# Side-chain edits to a minibinder against a rhodanese-like protein

The target was a bacterial rhodanese-like domain-containing protein.

Target sequence: MKTIPTIMMLLLGAVACAQPEAQKHTPSDVDYPGFVELTAEAEEHRKTHTVSLEDFIRLSKEKGTMILDTRSEKMYKAKHVKGAVHLNFSDFTADKLAKVIPSKDTRVLIYCNNNLDKDPYYFARKSAPLALNIPTFINLYGYGYKNVYELNALVPVVPDLGEKGPALEFEGTAVEASSTVKSKAE

Starting binder sequence: MSVEEKNKILEELYRELVRKLKKLIKQVENGGDLEKIQKEFKKIQDEYEEAFRRYGDIGENEFSEEVVNLVGEIFELEKELVAKLRAAE

This is the structural model for those sequences.
Amino acid sequence: MKTIPTIMMLLLGAVACAQPEAQKHTPSDVDYPGFVELTAEAEEHRKTHTVSLEDFIRLSKEKGTMILDTRSEKMYKAKHVKGAVHLNFSDFTADKLAKVIPSKDTRVLIYCNNNLDKDPYYFARKSAPLALNIPTFINLYGYGYKNVYELNALVPVVPDLGEKGPALEFEGTAVEASSTVKSKAE
Amino acid sequence: MSVEEKNKILEELYRELVRKLKKLIKQVENGGDLEKIQKEFKKIQDEYEEAFRRYGDIGENEFSEEVVNLVGEIFELEKELVAKLRAAE
Repeated sequence: MKTIPTIMMLLLGAVACAQPEAQKHTPSDVDYPGFVELTAEAEEHRKTHTVSLEDFIRLSKEKGTMILDTRSEKMYKAKHVKGAVHLNFSDFTADKLAKVIPSKDTRVLIYCNNNLDKDPYYFARKSAPLALNIPTFINLYGYGYKNVYELNALVPVVPDLGEKGPALEFEGTAVEASSTVKSKAE
Repeated sequence: MSVEEKNKILEELYRELVRKLKKLIKQVENGGDLEKIQKEFKKIQDEYEEAFRRYGDIGENEFSEEVVNLVGEIFELEKELVAKLRAAE
């Protein structure tokens, strides 16, 4: 007994695979393996595409740089980082991104709720692996907006007493209304 | 717990935080102990976050106008307190 046919063992393995159930409709247009690959690429890209608070603020004042806020329209209108442009994450399409971001080379600064502390109504903390920056960064990268930088700081909306660096400023209807009330009370 | 009950609890808790912040601002103005004031401020911030964690799990459009107004007032008082604490350093 000198040989066991290796080919026969391979054929048995292949034949044992179950056929997929027939579908009446075209399968949904989603690609999970492609998303896993994209996520790995985006995570590697992110290693050199995060910014400190100081750099975020400095860069935000440069021409050709924008801040993108991808939260709900209601919360954006109420209170957002000063100068931030809005596109709800659920609205991301190639066409809508192209209307908001001038070119693929535009420097895009992103932030989300998990960058902002001590203001839970406007910036409610999400679970860390579910933070909005994650899908935003991956999607911007996947749509070809690779000059994207993520804020890598958790900062109080009202700066701590000991904080001596520059601070984020906020705007929106909630900020304007509160300022007007304070002025009248004085 | 109903949306209405959660709103009433948030209103009560946030009115108390507003009162506490106003008291701390007066204490700074009167030359109070800055270390004690900062410790109480930290406690107020923790209470603010905890109240929202416990009772703020409702829809964005389901918060009462009073809760929204109190949130805005807390923000302005916190900014004022930090500015006064820095000036007193």

Every binding outcome here was computed from predicted structures, and nothing was measured.

## The middle of helix 3

The first variant put arginine in place of the binder's Glu76, and predicted binding was essentially unaffected. Both side chains lay against the target's Ser178, and arginine added a hydrogen bond to it, while the backbone of binder Glu60 lost one to target Lys74. The starting design remained the parent, the best design so far and the basis for the next variant.

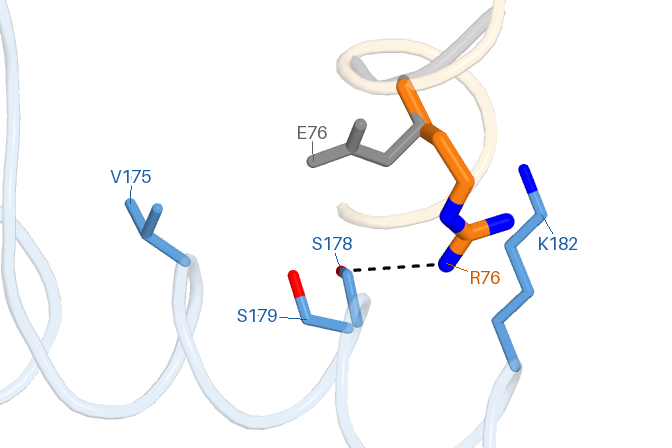
Arginine in place of Glu76 near target Ser178 and Lys182, with the old side chain gray, the new one orange and target residues blue. Each close-up shows one of several predicted models, with close polar atoms joined by dashes; the text counts only contacts that most of the models share.

The thing to know about isoleucine in place of Val68 is that it left the modelled interaction much as it was. Both branched, nonpolar side chains touched the target's Tyr121, and the extra carbon found no new partner. The parent kept valine.

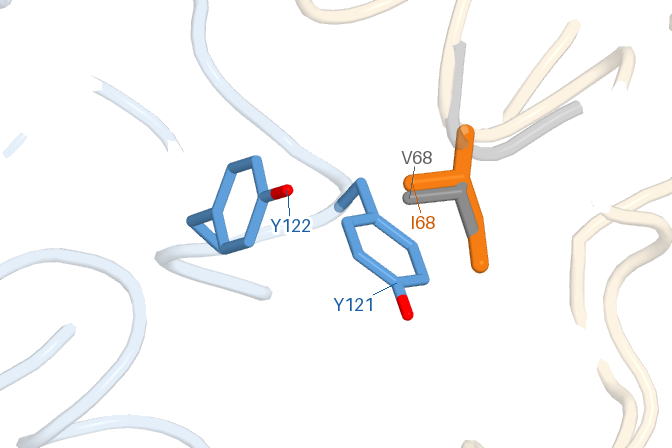
Isoleucine in place of Val68, with target Tyr121 and Tyr122.

## Helix 2 opposite target Lys118

Methionine in place of Glu49 greatly strengthened predicted binding. Glutamate had formed a salt bridge with the target's Lys118 and a hydrogen bond to its backbone, but it also sat near the negative charge of target Asp117. Methionine gave up those polar bonds and kept the packing against Lys118 and Pro120. Elsewhere in the binder, Gln45 and Asp46 lost their contacts with Lys118, and Phe75 reached target Val175.

Relief of charge repulsion, along with the lower cost of shielding a neutral side chain from water, may have outweighed the lost salt bridges. This variant became the parent.

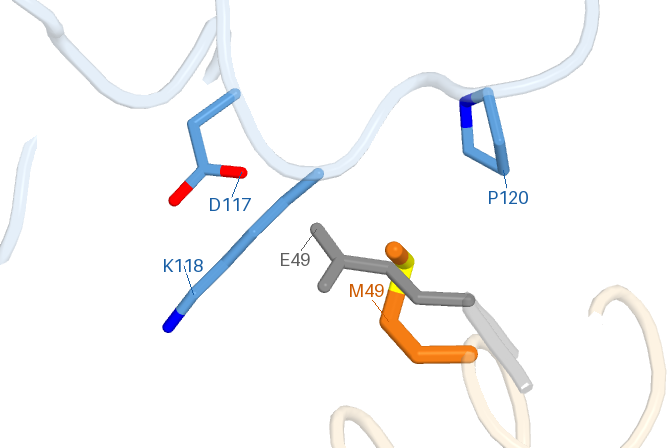
Methionine in place of Glu49, with target Asp117, Lys118 and Pro120.

## Helix 3 opposite target Val158

The variant with methionine in place of the binder's Lys79 and arginine in place of Val82 was predicted to bind far worse. Methionine retained lysine's contact with target Val158. Arginine left Val158 for the target's Pro159 and Leu161 and hydrogen-bonded to the backbone of Glu163, while binder Arg86 lost its bonds to the backbone of target Asp160 and Leu161. A long, charged side chain may have disturbed this patch, but neither edit was tried alone. Both were dropped.

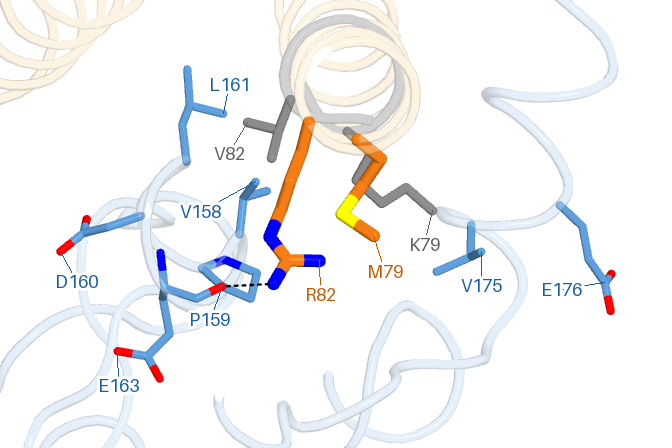
Methionine in place of binder Lys79 and arginine in place of Val82, with target Val158, Pro159, Leu161 and Glu163.

Next came leucine in place of Phe75, and computed binding was diminished by it. The aromatic ring had nestled among the target's Lys79, Val157, Val158, Phe170 and Val175, whereas leucine touched only Asp119. Although hydrophobic, leucine probably lacked the size and flat shape to fill this pocket. Phenylalanine stayed.

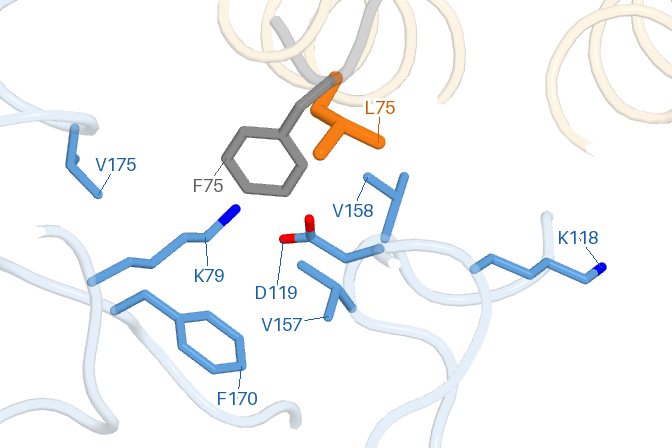
Leucine in place of Phe75, with target Asp119, Val157, Val158, Phe170 and Val175.

## Around target Pro120, Tyr121 and Leu161

What mattered about glutamine in place of Tyr48 was that it sharply weakened the predicted interaction. This helix 2 tyrosine had rested on the target's Pro120, which glutamine only grazed. Aromatic rings stack well against proline, and a flexible amide was likely a poor substitute. The edit was discarded.

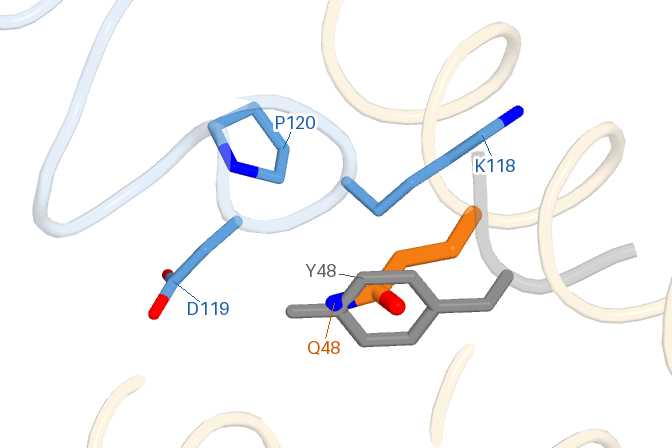
Glutamine in place of Tyr48, with target Lys118, Asp119 and Pro120.

Leucine in place of Glu60 left expected binding about the same. In the loop between helices 2 and 3, glutamate had touched the target's Met75, and leucine met Tyr121 instead. One contact apparently made up for the other, and the parent was retained.

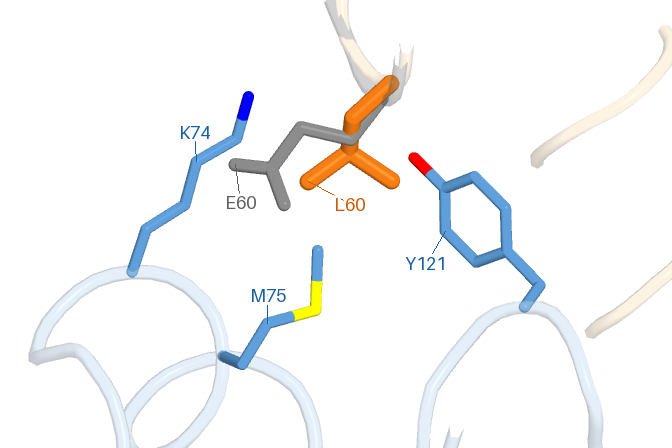
Leucine in place of Glu60, with target Lys74, Met75 and Tyr121.

The variant with methionine in place of Phe63 and glutamate in place of Leu85 was predicted to bind about as well as the parent. Loop position 63 still met the target's Tyr121, and position 85, late in helix 3, still met Leu161. The binder's Phe41 and Leu81 gained contact with Leu161, while its Arg86 lost hydrogen bonds and its Lys79 left target Val158. Gains and losses may have balanced, and neither edit was kept.

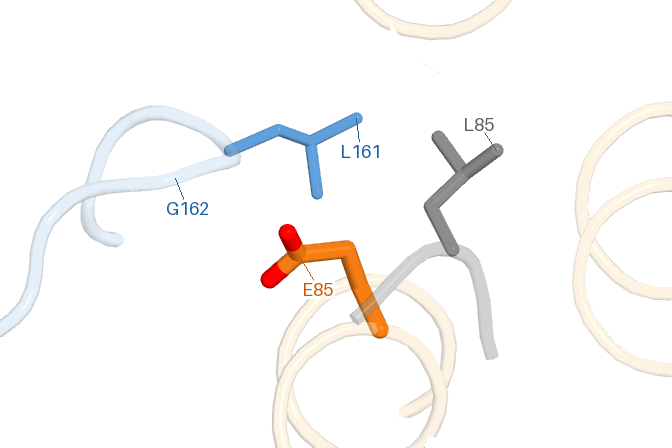
Glutamate in place of Leu85, with target Leu161 and Gly162.

When glutamate in place of Phe52 was examined, predicted binding fell steeply. From helix 2, phenylalanine had covered the target's Pro120 and Tyr121. The variant could not be placed reliably on the target, so its contacts are unknown, but a charge plausibly suited those rings poorly. The parent kept Phe52.

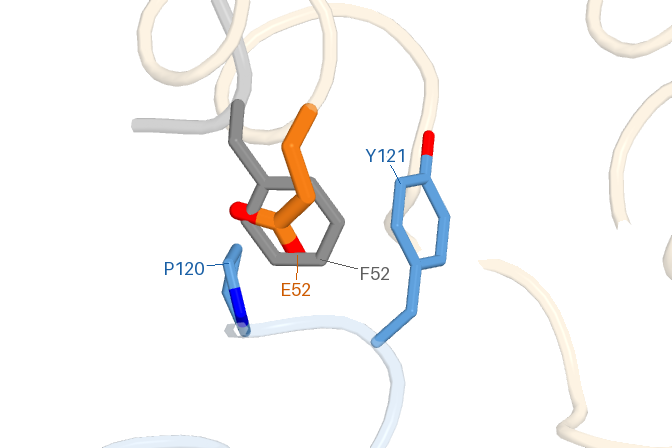
Glutamate in place of Phe52, with target Pro120 and Tyr121.

## Along the face of helix 3

The point to note about aspartate in place of Gly72 is that it strengthened the modelled interaction. Glycine, with no side chain, had scarcely reached the target's Ala174. Aspartate lay against both Ala174 and Tyr122 and hydrogen-bonded to the tyrosine, suggesting that a short polar group could use the vacant space. This variant, carrying Met49 and Asp72, became the parent.

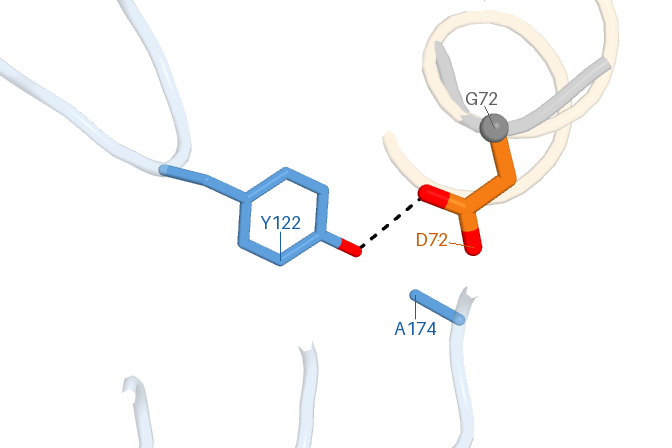
Aspartate in place of Gly72, with target Tyr122 and Ala174.

Isoleucine in place of Leu85 left predicted binding largely unchanged. The two isomers offer similar nonpolar bulk, and each touched the target's Leu161. The edit was not carried forward.

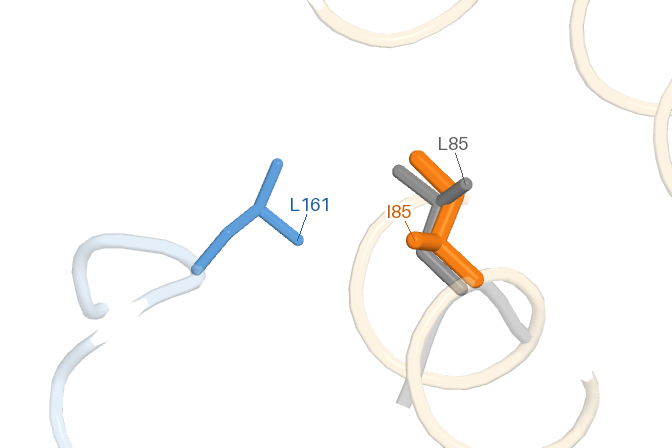
Isoleucine in place of Leu85, with target Leu161.

The variant with leucine in place of Phe75, now built on the Asp72 parent, was again predicted to bind worse. Leucine once more traded the largely hydrophobic pocket for target Asp119, and the binder's Glu76 also lost its hydrogen bond to the backbone of target Glu176. The same outcome in two parents supported a need for the ring, which was retained.

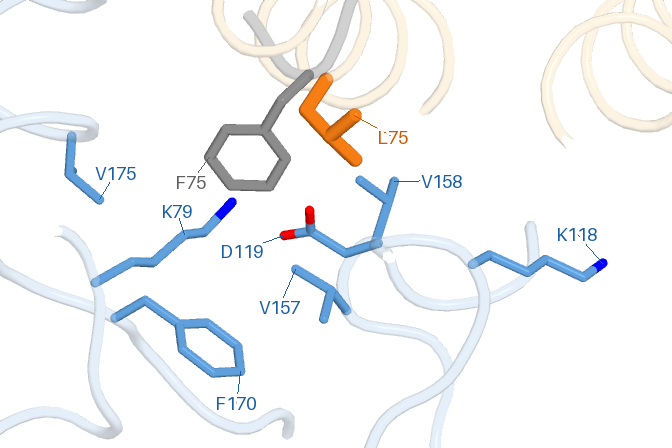
Leucine in place of Phe75, with target Lys79, Asp119, Val158 and Phe170.

Tryptophan in place of Glu78 was examined next, and computed binding was greatly diminished. Either residue touched the target's Val158, but with tryptophan the binder's Phe75 lost target Phe170 and Val175, and its Asp72 lost target Ala174. The bulky indole may have levered its neighbours away from their partners. Glutamate stayed.

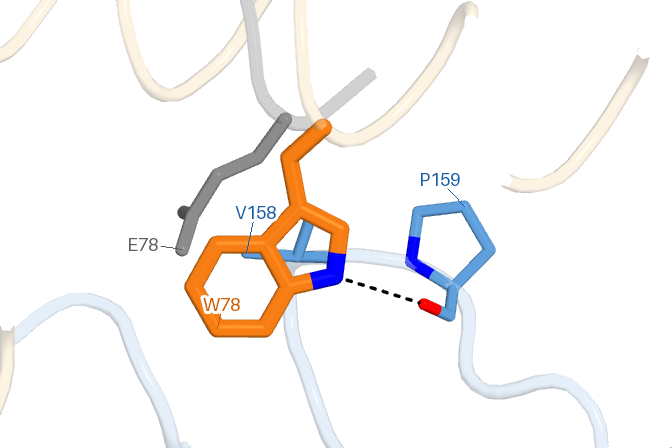
Tryptophan in place of Glu78, with target Val158 and Pro159.

The thing to know about asparagine in place of Arg86 is that it made little difference to the predicted interaction. Arginine had hydrogen-bonded to the target backbone at Asp160 and Glu163, and the shorter asparagine did so at Gly162. That loop seemed able to accommodate either polar partner. The parent did not change.

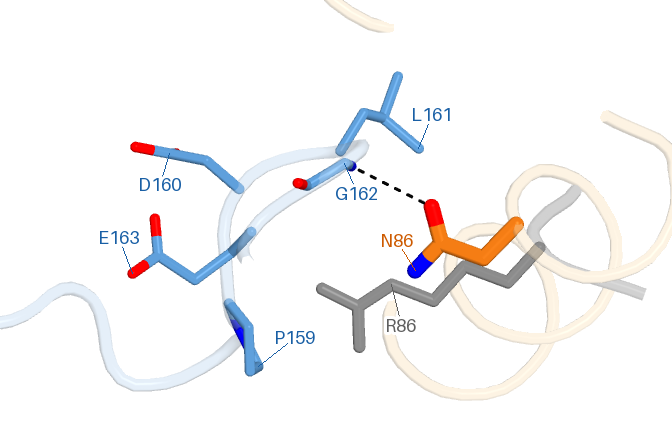
Asparagine in place of Arg86, with target Asp160, Gly162 and Glu163.

Leucine in place of Val68, together with phenylalanine in place of Leu85, strengthened predicted binding. Leu68 kept the contact with target Tyr121, while Phe85 extended from target Leu161 onto Gly162. The binder's Phe41 also met Leu161, its Gln38 hydrogen-bonded to that residue's backbone, and its Gln45 regained target Lys118, although Arg86 lost its bond to target Asp160. Closer packing around Leu161 may have contributed, but the gain cannot be assigned to either edit alone. Both were kept.

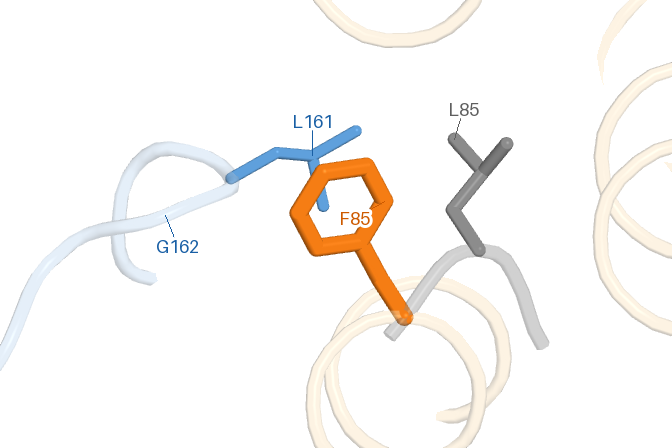
Phenylalanine in place of Leu85, with target Leu161 and Gly162.

## The interface as a whole

The best design combined Met49, Leu68, Asp72 and Phe85. It was predicted to bind far better than the starting design, and its interface was modelled with confidence.

Final binder sequence: MSVEEKNKILEELYRELVRKLKKLIKQVENGGDLEKIQKEFKKIQDEYMEAFRRYGDIGENEFSEEVLNLVDEIFELEKELVAKFRAAE

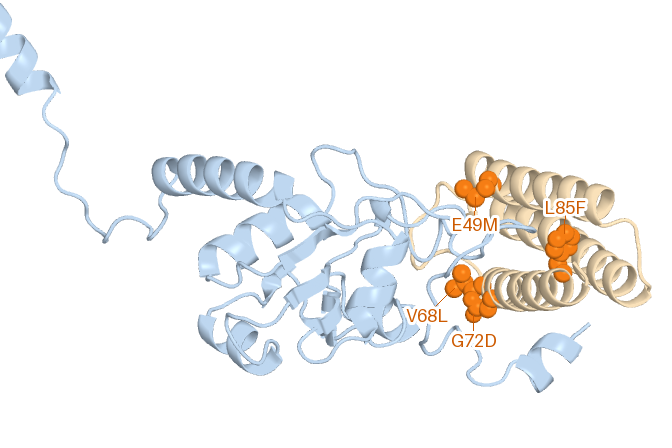
The final complex, with the target pale blue, the binder pale orange and side chains that differ from the start as orange spheres.

The predictions favored aromatic side chains at three binder positions: Tyr48 on the target's Pro120, Phe52 across Pro120 and Tyr121, and Phe75 in the pocket around Val157, Val158, Phe170 and Val175. They preferred neutral methionine at position 49, near target Asp117, and a short, hydrogen-bonding aspartate at 72, beside target Tyr122. The nonpolar Leu68 and Phe85 were favored as a pair. Binder positions 60, 76 and 86 tolerated the replacements tried, as did 63 in a paired edit.

The same predictions argued against an acid at binder position 49, polar replacements for the rings at 48 and 52, a smaller side chain at 75, a bulky one at 78, and Met79 combined with Arg82. Overall, they favored well-fitted nonpolar packing, and a salt bridge or extra hydrogen bond was no guarantee of better predicted binding.